Scientist: How does a nanobody grip a surface where aromatic rings lie among acidic and polar loops? That is the problem at this site on a bacterial DUF4174 domain-containing protein.

The target sequence is: MLFKTILVLMVNLISMENINHINDLKWNYRVLVVKNNEEIDLSNKINLFKKEFDERDFIIIYTDGQSSFLNNRTMSNYFTKSVLKKIKNFESSNYLFLIGKDGDLKNSYSSEIQIERIFSDVDKMPMRKFEVLKRIKKKS

The starting nanobody is: EVQLVESGGGLVQAGESLRLSCAASGSNLNLLFMGWYRQPPGKQREGVAAINEDGEETYAESVKGRFAISKANAKNTVYLQMNSLRPEDTAVYYCKVFYNNRFYWGQGTQVTVSS

Folding the sequences together gives this model.
């Protein structure tokens, strides 16, 4: 019992320290990239839905095109470049970018988007449907 | 809420030095990122130098070896020491910080370098 608990905690701590490229998040996390957040209202809106984001395995990355931030830490230049490469040439007026668990850019949104639309878009994805189906089979 | 005040700009001759300051005010600040940007006349704003919470510094190639960024955490202040100034360094210089998932800009300070 205790030995298994310690092993799980150690693995989780090590994995968080090894994020050097956005592809390191593939198959474990969905990513919402927030570009040029200069409005407190957008940050508050995202925070209000923390539970819904967590339920869908989201990581939130903030960037201004020069630096990027995750979990209240500054990320490396290499990581930042990998993020920018994923969102390049997408609609320049958009502020929010949805990257699926497969690492592909799925959609982008203006800063005025209702956050629930992001969840609706995720819930239509094959991997999300599979995750939900697995949960239902476990209960039955 | 964060308020940023830049100072130290002015008119200098080529080869001279200036030191810019940017003081951030607010309660319980934990600034992750502090940086300097500049907007030359008729051009887009560009990054100059930045320093993160761990003290890691980055510089634009055009200023390496001439400019030095530093910070005083106790004062929530970032500095830009600009040495060997050139006419092409003429710009409005802006301070930028990242705090509580939001970016903040200062109002800017003019630096003019005459030959």
């Amino acid at each position: 019992m205790l030995f298994k608990t310690i092993l799980v905690l150690m693995v989780n701590l090590i994995s968080m320290e090894n994020i050097n490229h956005i592809n390191d998040l593939k198959w474990n996390y969905r990513v919402l990239v927030v570009k040029n957040n200069e409005e407190i209202d957008l940050s508050n809106k995202i925070n209000l839905f923390k539970k819904e984001f967590d339920e869908r395995d989201f990581i939130i990355i903030y960037t201004d095109g020069q630096s990027s931030f995750l979990n209240n830490r500054t990320m490396s230049n290499y990581f930042t470049k990998s993020v920018l490469k994923k969102i390049k040439n997408f609609e320049s007026s958009n502020y929010l970018f949805l990257i699926g668990k497969d690492g592909d850019l799925k959609n982008s949104y203006s800063s005025e988007i209702q956050i629930e639309r992001i969840f609706s878009d995720v819930d239509k994805m094959p991997m999300r449907k599979f995750e939900v189906l697995k949960r239902i089979k476990k209960k039955s | 809420e964060v308020q940023l005040v830049e100072s130290g700009g002015g008119l200098v001759q080529a080869g001279e030095s200036l030191r810019l300051s940017c003081a951030a005010s607010g309660s319980n600040l934990n600034l992750l990122f502090m940086g300097w940007y500049r907007q030359p006349p008729g051009k887009q704003r560009e990054g100059v130098a930045a320093i993160n919470e761990d003290g890691e510094e980055t510089y634009a190639e055009s200023v390496k070896g001439r400019f030095a960024i530093s910070k005083a955490n106790a004062k929530n202040t970032v500095y830009l020491q600009m040495n060997s100034l050139r006419p092409e360094d003429t710009a409005v210089y802006y301070c930028k910080v990242f705090y509580n998932n939001r970016f903040y800009w200062g109002q800017g300070t003019q630096v003019t370098v005459s030959s």

Colleague: It has to cover the rings while satisfying their polar neighbors. Initially, CDR1 meets target Phe69, CDR2 meets target Thr74, and CDR3 spans target Tyr62, Asp64 and the stretch from Asn36 to Ile40. Numbering is sequential along each chain, with no antibody scheme. All structures and binding outcomes here are computational estimates, not measurements.

Scientist: What does Asn101Tyr do in CDR3?

Colleague: It is predicted to be strongly deleterious. Asn101 rests against target Tyr62, and its backbone hydrogen-bonds to target Asn37. With tyrosine, the nanobody cannot be placed reliably, perhaps because the ring is too bulky here.

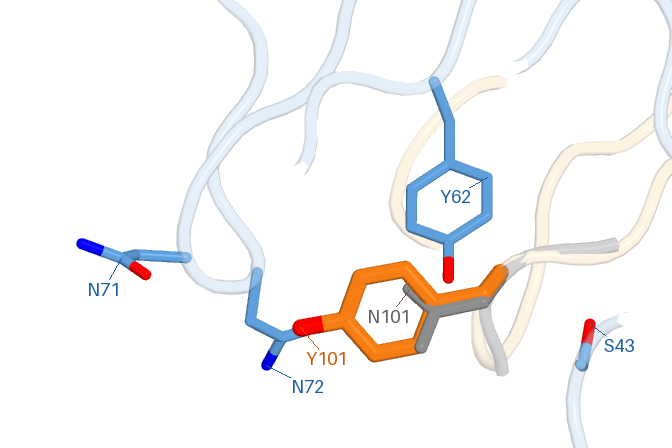
Asn101Tyr overlaid on the earlier pose, with the old side chain gray, the new one orange, and target Ser43, Tyr62, Asn71 and Asn72 blue. The close-ups each come from a single predicted structure, whose polar contacts are dashed; the description keeps to bonds found in a majority of the models.

Scientist: And Phe98Leu, in the same loop?

Colleague: That variant is far less likely to bind, by the model. Phe98 lies against target Tyr62 and Phe69, while leucine yields no dependable arrangement. A smaller hydrophobic group may be unable to span both rings.

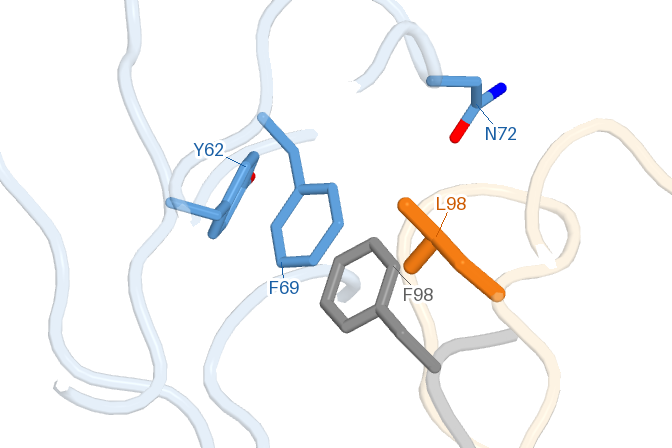
Phe98Leu beside target Tyr62, Phe69 and Asn72.

Scientist: What about Phe33Gln in CDR1?

Colleague: It is predicted to be beneficial, and this variant becomes the working design. Phenylalanine touches target Ser67 and Phe69. Glutamine keeps the Phe69 contact and hydrogen-bonds to Ser67, so an amide seems to suit this partly polar spot. Binder Phe103 also gains packing against target Asn37.

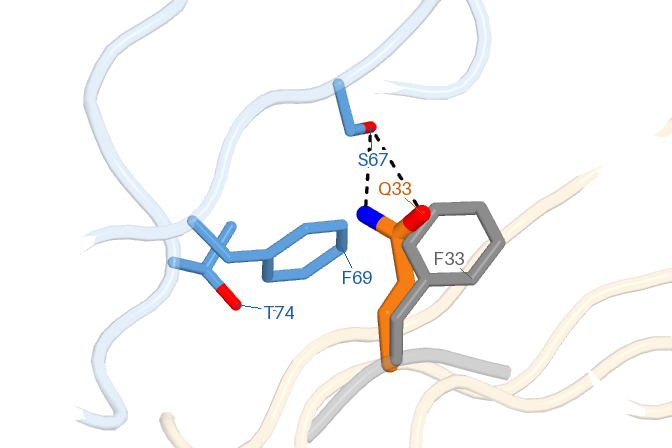
Phe33Gln with target Ser67, Phe69 and Thr74.

Scientist: How does Phe103Tyr fare in CDR3?

Colleague: It underperforms badly in silico. Phe103 nestles among target Asn36, Asn37, Thr63, Asp64 and Phe69, sharing a backbone hydrogen bond with Asn37. Tyrosine gains a hydrogen bond to Asp64 but loses Asn37 and Thr63, and binder Lys96 stops packing against Asp64. Accommodating the hydroxyl probably displaces a closely fitted ring.

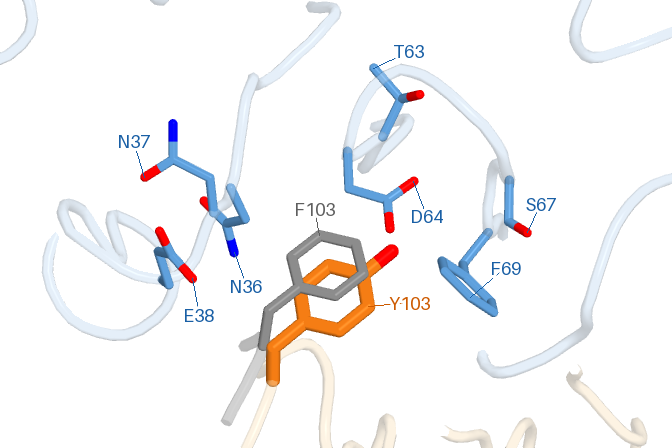
Phe103Tyr among target Asn36, Asn37, Thr63, Asp64 and Phe69.

Scientist: Suppose Gln33Asn shortens the CDR1 amide?

Colleague: The result is inferior by the score. Both amides hydrogen-bond to target Ser67 and touch target Phe69. Elsewhere, target Arg73 loses binder Leu32 and gains a salt bridge with binder Asp54. These contacts do not clearly explain the decline.

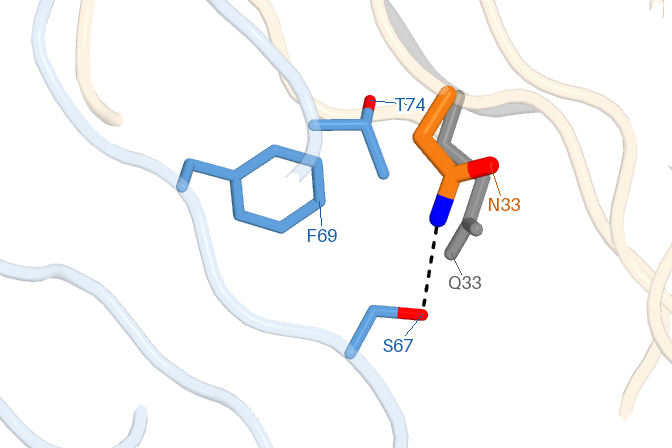
Gln33Asn near target Ser67, Phe69 and Thr74.

Scientist: What happens with Glu53Tyr in CDR2?

Colleague: It is predicted to weaken binding greatly. Glu53 hydrogen-bonds to target Thr74, including its backbone, whereas tyrosine finds no lasting partner. The ring apparently cannot stand in for the carboxylate as an acceptor.

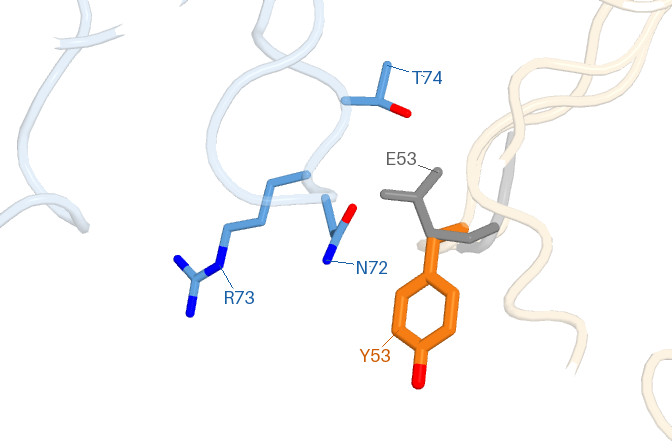
Glu53Tyr with target Asn72, Arg73 and Thr74.

Scientist: And reversing the charge there, with Glu53Arg?

Colleague: By the score, it is far inferior to the working design. Arginine gives up the bonds to target Thr74 and only grazes target Asn72 and Arg73. Binder Leu32 also loses its packing. Arginine's side chain is a donor, which again suggests that this position needs an acceptor.

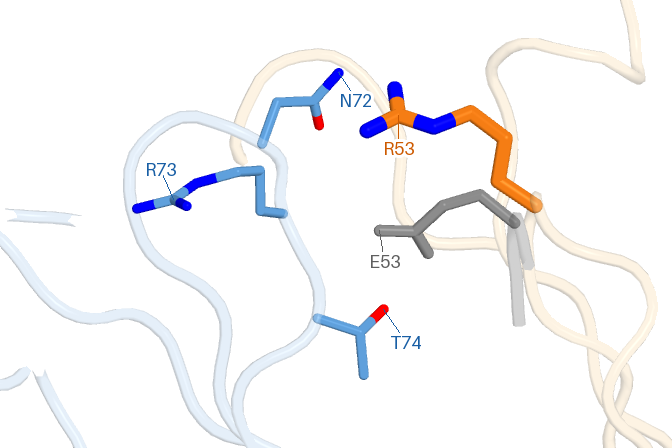
Glu53Arg beside target Asn72, Arg73 and Thr74.

Scientist: What if Leu32Val in CDR1 accompanies Asn101Tyr?

Colleague: The pair is predicted to be highly deleterious. Valine keeps leucine's contacts with target Phe69, Asn72 and Arg73 and adds Thr74. But the nanobody shifts: residue 101 leaves target Asn37 and Tyr62 for Asn71 and Asn72, and binder Arg102 loses target Glu38 and Glu39. Tyrosine is the likelier cause, given its result alone.

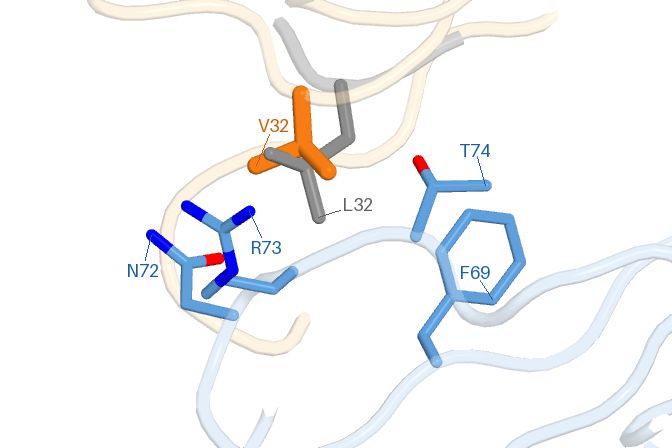
Leu32Val with target Phe69, Asn72, Arg73 and Thr74.

Scientist: How about Asn30Leu in CDR1 with Asn52Phe in CDR2?

Colleague: Binding becomes much less likely, by the model. Position 30 loses its faint contact with target Asn72. Phe52 retains asparagine's contact with target Thr74 and reaches Ser67, but hydrogen bonds disappear from binder Gln33 to Ser67 and from binder Glu53 to the Thr74 backbone. The ring may crowd its neighbors, though neither replacement is isolated.

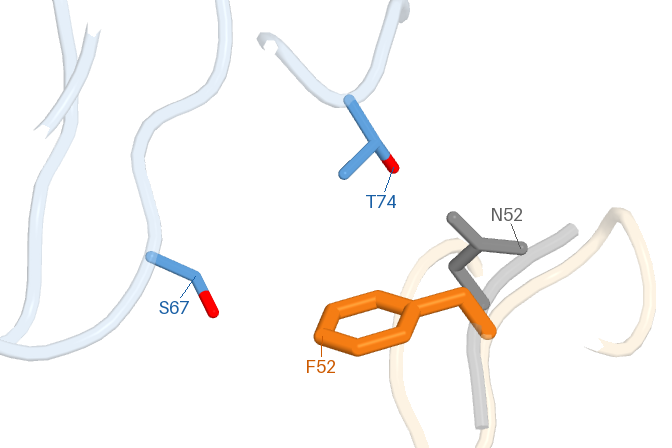
Asn52Phe near target Ser67 and Thr74.

Scientist: Back in CDR3, what does Asn101Ile give?

Colleague: A variant that underperforms severely in silico. No trustworthy arrangement replaces asparagine's contacts with target Asn37 and Tyr62. Together with tyrosine, branched isoleucine suggests that this position needs something compact and polar.

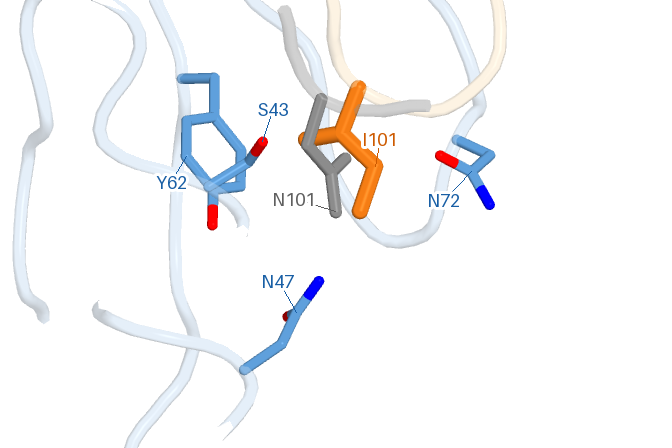
Asn101Ile with target Ser43, Asn47, Tyr62 and Asn72.

Scientist: And Lys96His with Phe103Gln, both in CDR3?

Colleague: Together they are predicted to weaken binding sharply. Lys96 forms a salt bridge with target Asp64, which Phe103 also touches. Histidine is shorter and mostly uncharged, and glutamine lacks the ring. The modelled complex is too uncertain to show which loss matters more.

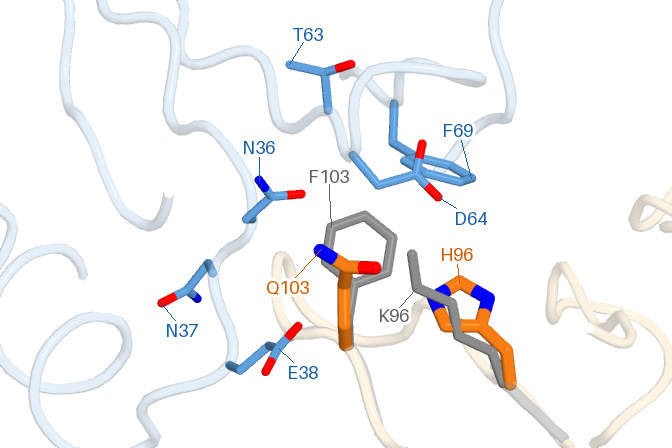
Lys96His and Phe103Gln overlaid on the earlier pose, near target Asn36, Asn37, Asp64 and Phe69.

Scientist: What does Asp54Tyr do in CDR2?

Colleague: It outperforms the working design in silico and is carried forward alongside Gln33. Aspartate has no stable contact, whereas tyrosine leans against target Thr74. The ring plausibly adds buried surface at the interface edge.

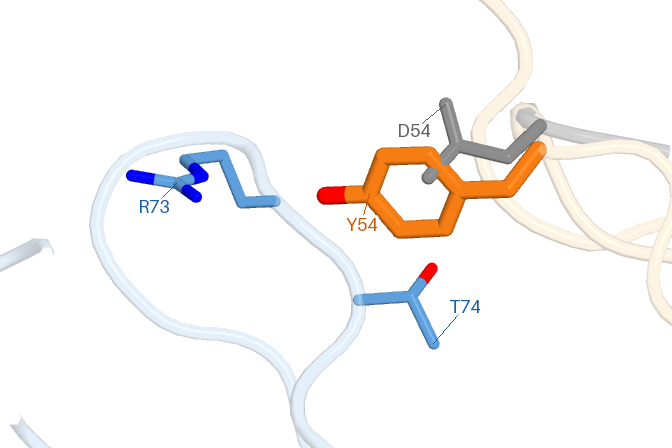
Asp54Tyr beside target Arg73 and Thr74.

Scientist: What of Leu32Gly in CDR1 plus Phe98Ser in CDR3?

Colleague: That combination is markedly inferior by the score. Leu32 covers target Phe69, Asn72 and Arg73, and Phe98 covers target Tyr62 and Phe69. Shrinking both leaves no credible placement, presumably because so much hydrophobic surface disappears.

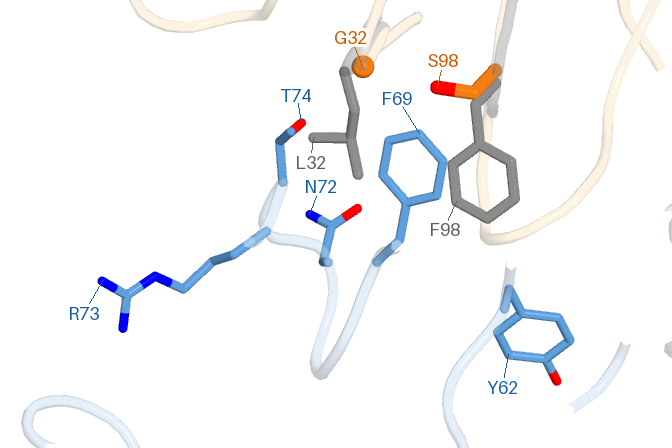
Leu32Gly and Phe98Ser overlaid on the earlier pose, with target Tyr62, Phe69, Asn72 and Arg73.

Scientist: And the CDR3 pair Arg102Gly and Phe103Leu?

Colleague: The model makes this variant far less likely to bind. Arg102 lies along target Glu38, Glu39 and Ile40 and hydrogen-bonds to the Glu38 backbone, while Phe103 fills the adjoining patch. With both replaced, the docking is unresolved. Lost packing and glycine's flexibility could each contribute.

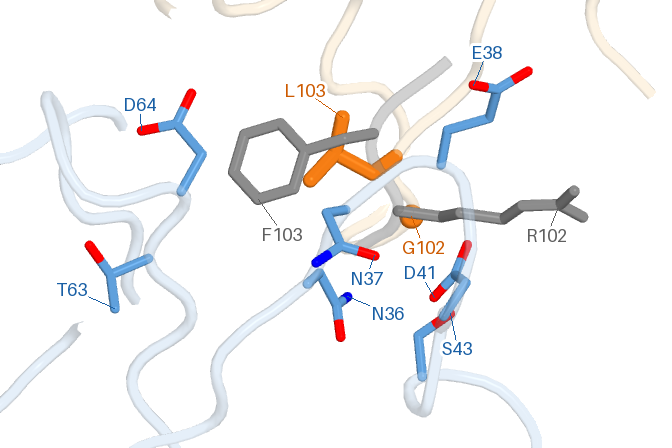
Arg102Gly and Phe103Leu near target Asn36, Asn37, Glu38, Thr63 and Asp64.

Scientist: How does Glu53Asp in CDR2 do with Arg102Val?

Colleague: The pair is predicted to be deleterious. Aspartate still hydrogen-bonds to target Thr74 but loses the backbone bond and packing there. Valine still touches target Glu38, Glu39 and Ile40, without arginine's backbone bond. Binder Trp105 gains packing against Glu38, but that seemingly cannot offset the shorter reach at one or both positions.

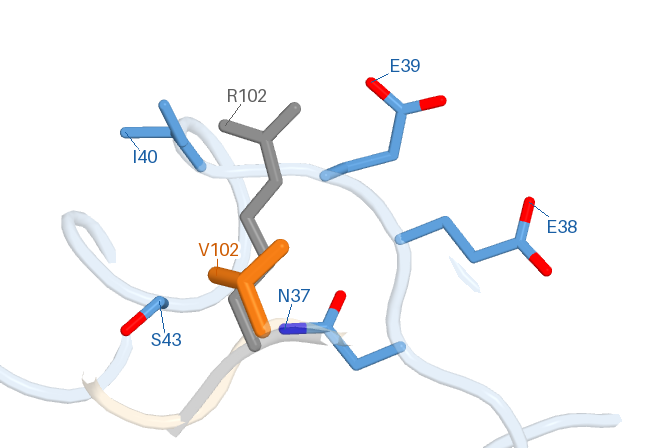
Arg102Val alongside target Glu38, Glu39 and Ile40.

Scientist: What does Asn101Tyr do now that the binder carries Gln33 and Tyr54?

Colleague: It again underperforms by a wide margin in silico. Tyrosine trades target Asn37 and Tyr62 for Asn72, and binder Arg102 loses target Glu38 and Glu39. The disturbance appears to spread along CDR3.

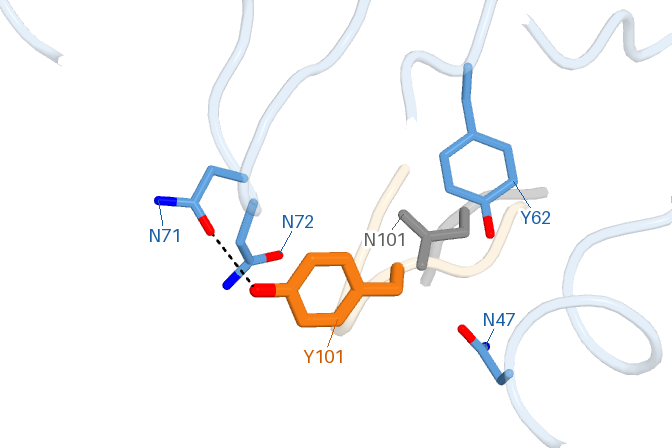
Asn101Tyr with target Asn47, Tyr62, Asn71 and Asn72.

Scientist: And Leu31Ile in CDR1 with Tyr99Ser in CDR3?

Colleague: They are predicted to strengthen binding, and both join the working design. Neither position holds a consistent target contact before or after, but binder Asn30 gains a hydrogen bond to target Asn72. An indirect effect on loop shape is possible, and neither replacement can be credited alone.

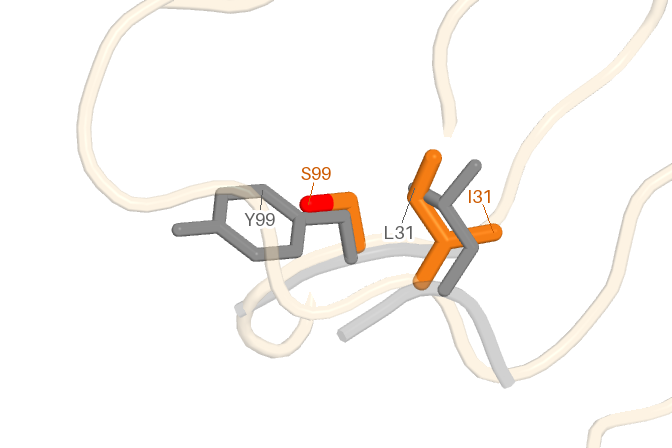
Leu31Ile and Tyr99Ser, with no target residue close enough to draw.

Scientist: Which design is best overall?

Colleague: The one carrying Leu31Ile, Phe33Gln, Asp54Tyr and Tyr99Ser. It is far superior to the start by the score, and its interface is predicted with confidence.

Its sequence is: EVQLVESGGGLVQAGESLRLSCAASGSNLNILQMGWYRQPPGKQREGVAAINEYGEETYAESVKGRFAISKANAKNTVYLQMNSLRPEDTAVYYCKVFSNNRFYWGQGTQVTVSS

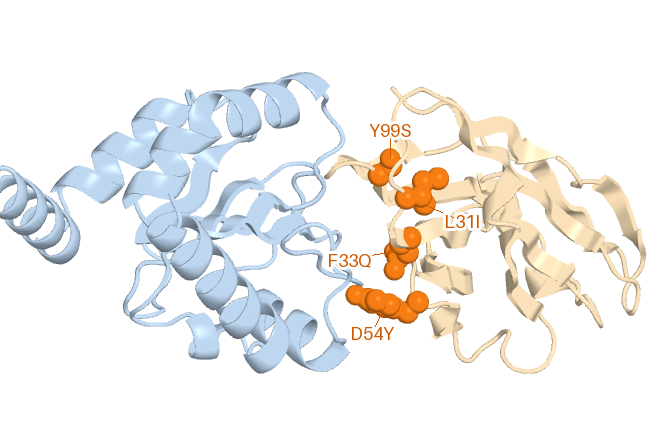
The whole final complex, with the target pale blue, the binder pale orange, and side chains that differ from the start as orange spheres.

Scientist: So what does this target want from a binder?

Colleague: The predictions favor a hydrophobic center, with binder Leu32, Phe98 and Phe103 gathered around target Phe69, and phenylalanine specifically at the latter two positions. Around it they favor polar side chains of suitable reach: Gln33 for target Ser67, Glu53 for target Thr74, and compact Asn101 by target Asn37 and Tyr62. Binder Lys96 and Arg102 meet target Asp64 and Glu38, although, as with Leu32, the evidence comes only from paired replacements.

The predicted room for gains lies in an amide at binder position 33, a ring at 54, and loop residues that make no direct contact. The model argues against shrinking the central side chains, adding a hydroxyl at 103, putting bulky or branched groups at 101, and giving up hydrogen bonds to the target's backbone.